# Side-chain substitutions in a minibinder against a TfoX N-terminal domain-containing protein

The target is a TfoX N-terminal domain-containing protein.

Target sequence: MAVDEAMLDVMRADLGLLPGLEEKRMFGGVAFMLGGHMVCGIGKDRAMYRVGKAREAEALEAGAEPMSFTGRRMGGMVELDAGAFEEEALRARLTAMALDHAASLPPKS

Starting binder sequence: HIKPLTEEEFEKYRKQGILWLDVFEEFDPDFYKEAMRRMEENPVLGTILLIARPMAFFGFNKLDHLLLYAQKQSPEAGRIVKEKVDQLKRQRQ

The two are predicted to dock like this:
Amino acid sequence: MAVDEAMLDVMRADLGLLPGLEEKRMFGGVAFMLGGHMVCGIGKDRAMYRVGKAREAEALEAGAEPMSFTGRRMGGMVELDAGAFEEEALRARLTAMALDHAASLPPKS
Amino acid sequence: HIKPLTEEEFEKYRKQGILWLDVFEEFDPDFYKEAMRRMEENPVLGTILLIARPMAFFGFNKLDHLLLYAQKQSPEAGRIVKEKVDQLKRQRQ
């Protein structure tokens, strides 16, 4: 099973109708792109959000987990497991951070 | 009995890997710089390295198929990619 379709529908609803937002398939999941930059996505059983390095600590304090390997973090990326993803306030906060981060980046031409 | 990626599969994953370039430039700049350096001399090898990084990150089940694809390109490409893939798998633990 490559992606949780129910979680994907929830993430679509969180993002709403945004001009320029694109869904892209990636490595067994779906990524949402804005201005050529990854915003967030759904994988096997987790949601991921690119909140940026400046707000990573804020996202972790809010209840997200780092996307990391042994001894290395994915800089500015956090994740929610399926349980945490059910918390609407947490999802909304992470979605806002991710959209703000994507808006802060120069568009890819 | 796994097989190398087909050329169609390789192109598909190349397109997906491109979505991650700026993330990996920020997250793993030394890996990114090496892949870009190799891209200038061997575009196929550089591309293989760039898609191996997100595949390893996600534990994507086609990573070994990508390694076989690299081995088909040349023994040297296979050796280089295997070394980096093994390193990335150890880091993922």

All structures and changes in binding described here come from computational prediction, and none has been measured.

## Polar contacts on helices 1 and 5

The first variant makes the substitution E26Y in the starting binder, which serves as the initial baseline. E26, on helix 1, forms a salt bridge with target R50 and rests against target K53. Predicted affinity decreases. The variant cannot be placed reliably on the target, but a likely cause is that tyrosine lacks the negative charge that pairs with R50.

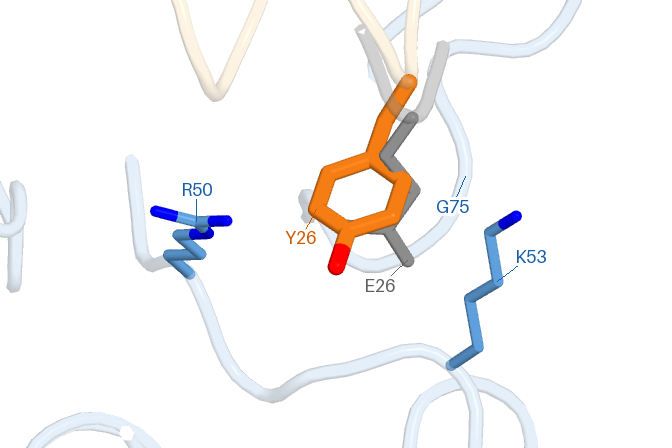
E26Y with target R50, K53 and G75, showing the old side chain in gray, the new one in orange and target residues in blue. These views use one predicted model apiece and draw its polar contacts as dashes; only those that persist from model to model count as bonds in the text.

One helical turn away, D22Y replaces an aspartate that hydrogen bonds to target H37 and forms salt bridges with target R50 and K108. The decrease in predicted affinity is large. The new pose is too uncertain to interpret, though a bulky neutral ring is probably a poor replacement for a small acid among basic side chains.

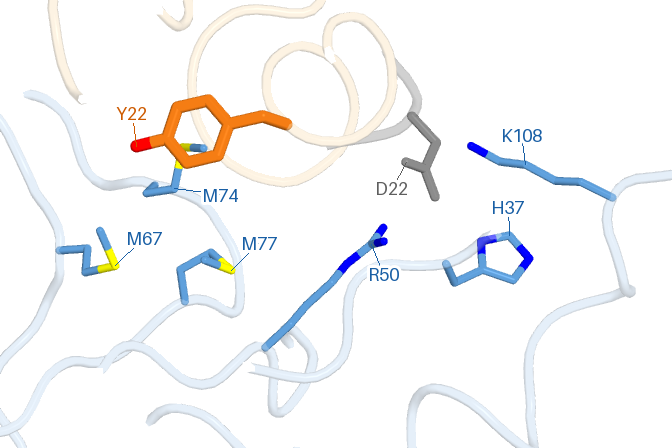
D22Y laid onto the earlier design's pose, with target residues including H37, R50 and K108.

On helix 5, Q91R changes a glutamine that only grazes target F69 and T70. Predicted affinity is essentially unchanged, and the substitution is not kept. The arginine sits near the like charge of target R72, while binder W20 and R92 pick up contacts with target F27 and T70, respectively. These effects may offset each other.

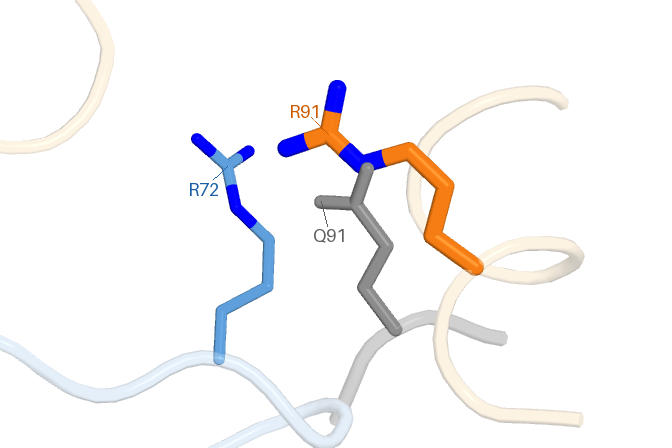
Q91R shown with target R72.

## Around target M26, F27 and M48

Q16F alters a helix 1 glutamine that lies along target R25, M26 and F27 and hydrogen bonds to the backbone of that F27. Predicted affinity decreases sharply, and no dependable pose emerges. A phenylalanine side chain cannot form that hydrogen bond, which suggests that this position needs a polar group despite its greasy neighbors.

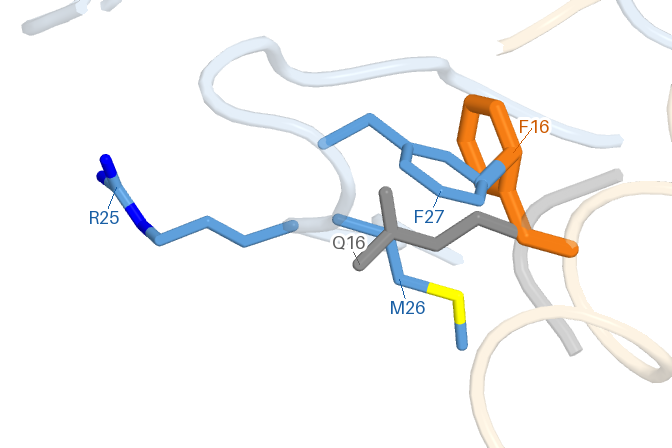
Q16F with target R25, M26 and F27.

The next variant combines W20V, D28Y, F58I and Q91Y. In the baseline, binder W20 contacts target M26, M38 and M48, and binder F58 contacts target F27 and M48. The binder's loop residue D28 pairs with target R72, while its Q91 skims target F69 and T70. Together the substitutions cause a large decrease in predicted affinity, so the starting design remains the baseline. The binding geometry is uncertain. Shrinking both aromatics plausibly leaves the methionine-rich surface poorly covered, but no single substitution can be blamed.

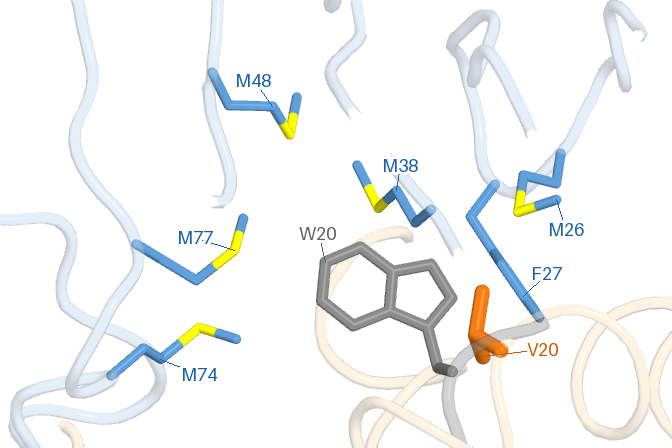
W20V with target M26, F27, M38, M48, M74 and M77.

F58M changes only the helix 3 phenylalanine that meets target F27 and M48. Predicted affinity increases, and this variant becomes the baseline. The methionine keeps both partners and also reaches target M26, while several contacts shift elsewhere. A flexible, unbranched side chain probably follows this surface better than a rigid ring does.

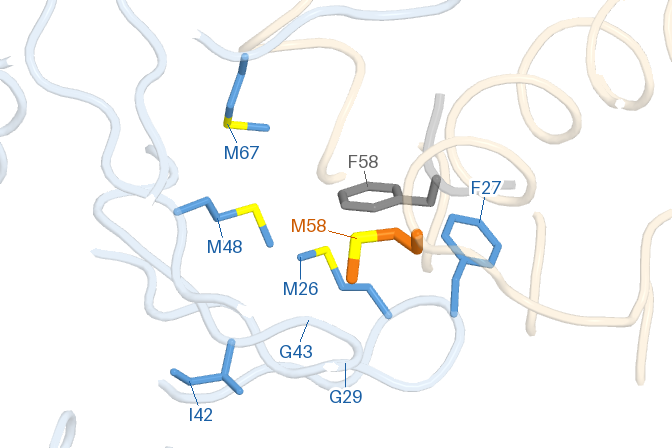
F58M with target residues including M26, F27 and M48.

## Target F69, target F27 and their surroundings

Also on helix 3, R53Q replaces an arginine that leans against target F69. The result is an increase in predicted affinity, so R53Q joins F58M in the baseline. Glutamine touches the same ring, leaving the gain unexplained by local contacts. Elsewhere, binder E26 gains a salt bridge with target K53, so the benefit may be indirect.

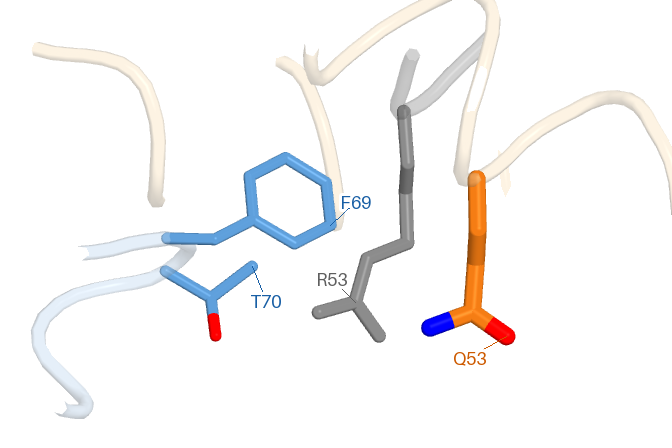
R53Q with target F69 and T70.

I51Y enlarges a helix 3 residue that makes only glancing contact with target F27. Predicted affinity decreases greatly. The tyrosine finds no lasting partner on the target, binder Y13 and P54 both lose target F27, and the salt bridge from binder D28 to target R72 disappears. Such scattered losses suggest that the ring disturbs the arrangement of the binder's own helices.

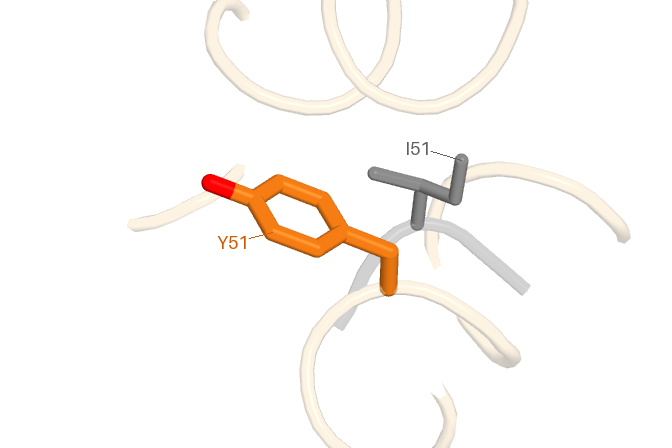
I51Y, with no target residue near enough to be drawn.

L19D, Q53V, F57L and F60V are tested together. Beforehand, binder L19 touches target K24, M26 and M33, and binder Q53 touches target F69. Binder F57 covers target M67, F69 and M74, while the binder's loop residue F60 meets target F27 and G28. This combination decreases predicted affinity and is set aside. Binder D19 gains a salt bridge with target K24, but V53 loses steady contact, L57 retains only target M67, and V60 retains only target G28. The lost hydrophobic contact probably outweighs the new charge pair.

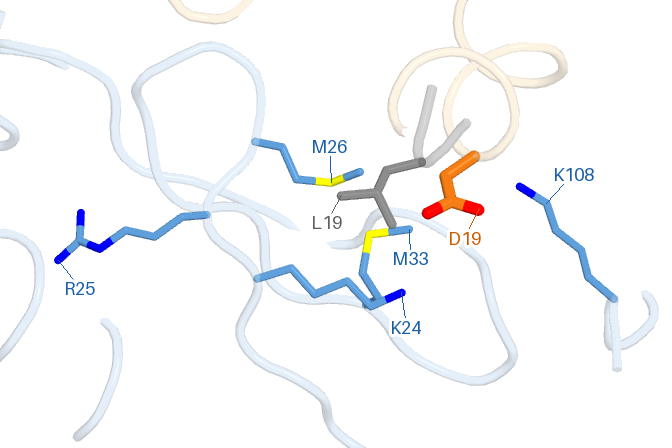
L19D with target K24, R25, M26, M33 and K108.

On helix 5, L88I swaps a leucine that touches target F69 for its isomer. A decrease in predicted affinity follows, so leucine stays. Isoleucine makes no consistent target contact, and binder F24 also loses target F69. Branching closer to the backbone may keep the side chain from reaching the ring.

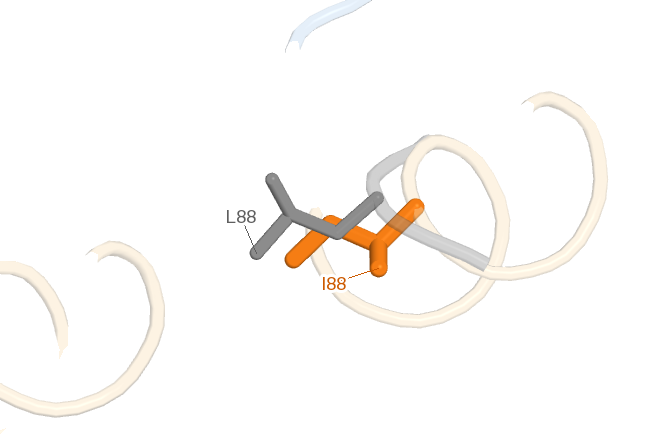
L88I with the old binder laid onto the new pose and no target residue close enough to draw.

F57L is now made alone, at the helix 3 position facing target M67, F69 and M74. Predicted affinity increases, and the substitution is carried forward. Leucine keeps all of those partners, and binder V23 gains target M77, perhaps because the smaller side chain lets the surfaces settle together. The earlier decrease with F57L therefore probably comes from its companion substitutions or from the combination.

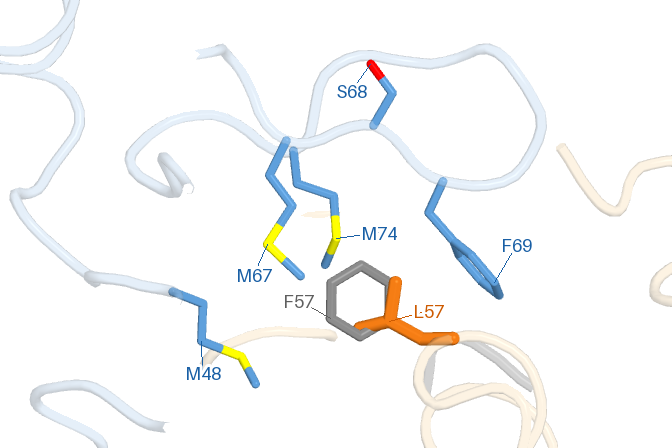
F57L with target M48, M67, S68, F69 and M74.

## The target's F69 to G75 loop and the binder helices beside it

Another variant brings together F27S, D28A, Q53V and Q91D. The binder's own F27, at the end of helix 1, contacts target F69, R72 and M74. Binder D28 forms a salt bridge with target R72, binder Q53 touches target F69, and binder Q91 touches target T70. With these substitutions predicted affinity increases, and all four enter the baseline.

Binder S27 stays against target M74 and hydrogen bonds to the backbone of target G75 through both its side chain and its own backbone. Binder A28 trades the salt bridge for contact with target F69, which binder V53 also touches. Binder D91 lies against target F69 and T70 and hydrogen bonds to the backbone of target T70 and G71. Smaller side chains plausibly let the binder approach the loop's backbone, although the credit cannot be divided among them.

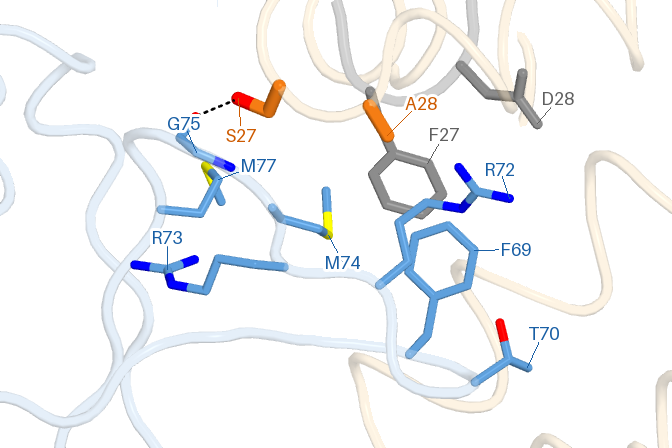
F27S and D28A with target residues including F69, R72, M74 and G75.

A28Q, I51Q, L57H and L88F come as a set. In the baseline, binder A28, L57 and L88 all touch target F69, with L57 also reaching target M67 and M74 and L88 reaching target T70. Binder I51 just brushes target F27. Predicted affinity decreases steeply. Binder Q28 hydrogen bonds to the backbone of target F69 and R72, but H57 keeps only target M67, F88 keeps only target F69, and Q51 remains marginal. Polar groups at the hydrophobic positions 51 and 57 are plausible causes, though neither substitution is tested alone.

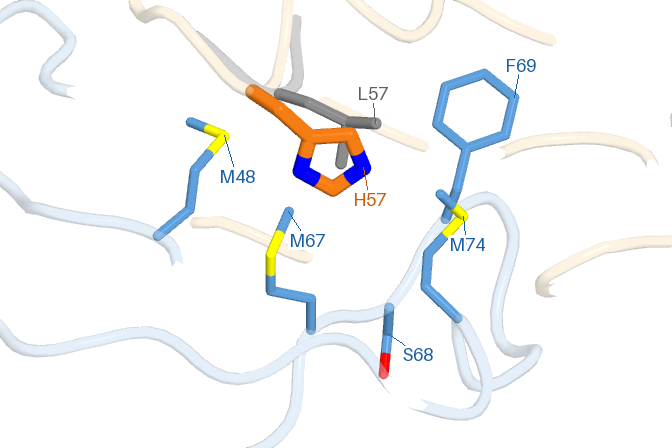
L57H with target M48, M67, S68, F69 and M74.

The following variant carries S27A, F31I, P54Y and M58I. Binder S27 bonds to target G75, binder F31 on helix 2 contacts target F69 and R72, and binder P54 meets target F27. By now binder M58 nestles among target M26, F27, G29, G43 and M48, with a backbone hydrogen bond to target K44. There is a large decrease in predicted affinity, and the baseline stands.

Binder A27 keeps the backbone-to-backbone bond but lacks the hydroxyl, and I31 keeps its predecessor's partners. Binder Y54 and I58, however, hardly reach the target. Losing the extensive fit of M58 is a likely contributor, though the tyrosine could also be displacing helix 3.

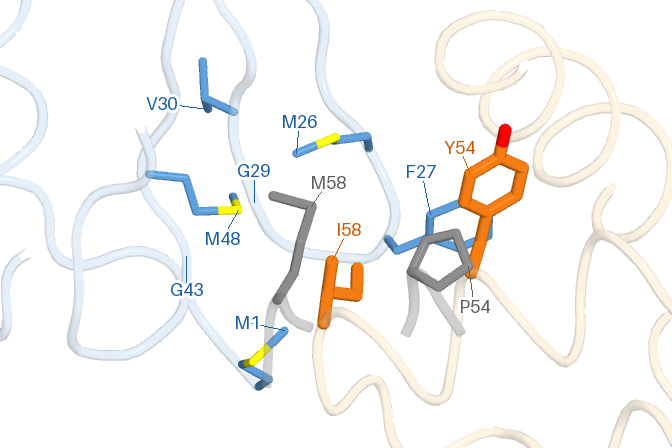
M58I and P54Y with target residues including M26, F27, G29, G43 and M48.

## The rim and outlying positions

L19Y, M55D, K84M and V85I span helices 1, 3 and 5. Binder L19 contacts target K24, M26 and M33, and binder M55 contacts target F27. Binder K84 grazes target T70, while its neighbor V85 has no stable target contact. Predicted affinity stays about level, and none of these is retained. Binder Y19 keeps the leucine's partners, D55 only brushes target F27, and M84 and I85 hold no steady contact. These sites appear tolerant, although opposing effects could be cancelling.

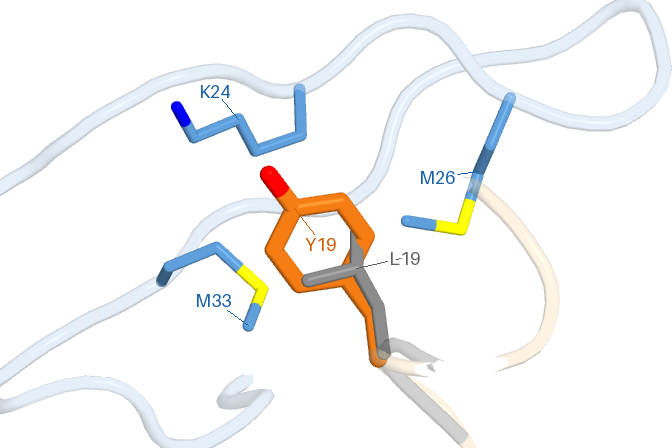
L19Y with target K24, M26 and M33.

H65N changes a helix 4 histidine with no persistent target contact. Predicted affinity hardly moves, leaving the baseline as it is. Asparagine does not engage the target either, which probably explains the result, even though binder L57 loses contact with target F69.

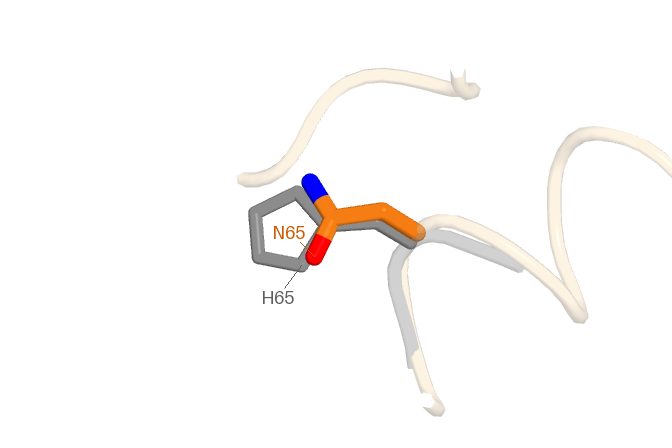
H65N, with no target residue close enough to be shown.

In the loop after helix 3, F60M replaces a ring that rests on target F27 and G28. No appreciable change in predicted affinity results, and phenylalanine is retained. Methionine keeps only target F27, while binder L57 loses target F69 and binder D91 loses its bond to target G71. A sizeable hydrophobic side chain against target F27 may be enough here.

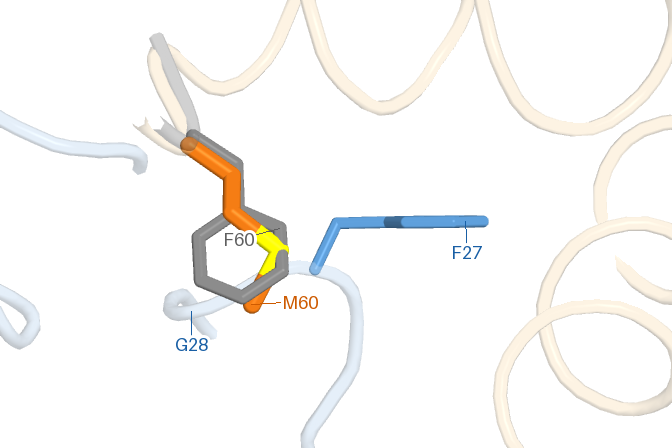
F60M with target F27 and G28.

## The whole interface

The best design overall carries F27S, D28A, R53V (by way of glutamine), F57L, F58M and Q91D. Its predicted affinity is far higher than that of the starting binder, and its interface is modelled with confidence.

Final binder sequence: HIKPLTEEEFEKYRKQGILWLDVFEESAPDFYKEAMRRMEENPVLGTILLIAVPMALMGFNKLDHLLLYAQKQSPEAGRIVKEKVDQLKRDRQ

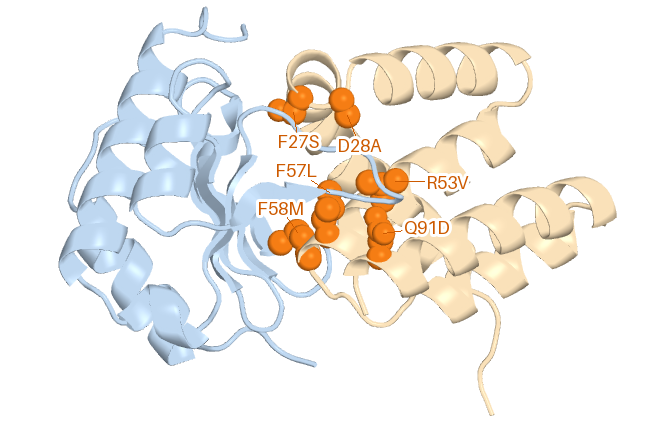
The final complex, with the target in pale blue, the binder in pale orange and side chains that differ from the start as orange spheres.

The predictions favor hydrophobic cover for target F27 and F69 and the methionines near them. Binder W20 and a flexible M58 meet target M26 and M48, while binder Y13, P54, M58 and F60 surround target F27. Against target M67, F69 and M74, leucine is preferred to phenylalanine at binder position 57. Binder A28, F31, V53 and L88 add to the cover of target F69.

They also favor specific polar partners. On the binder, these are acids at 22 and 26 for the basic patch around target R50, and glutamine at 16 for the backbone of target F27. Binder S27 and D91 bond to the backbone of the target's F69 to G75 loop, though they are supported only as part of a group.

Binder positions 19, 60 and 65 look more permissive. The predictions argue against aromatic replacements at binder positions 16, 22 and 26, tyrosine at 51 and isoleucine at 88. Less certainly, since the evidence comes from combined substitutions, they disfavor a small residue at 20, a bulky one at 54, a polar one at 57 and a β-branched one at 58.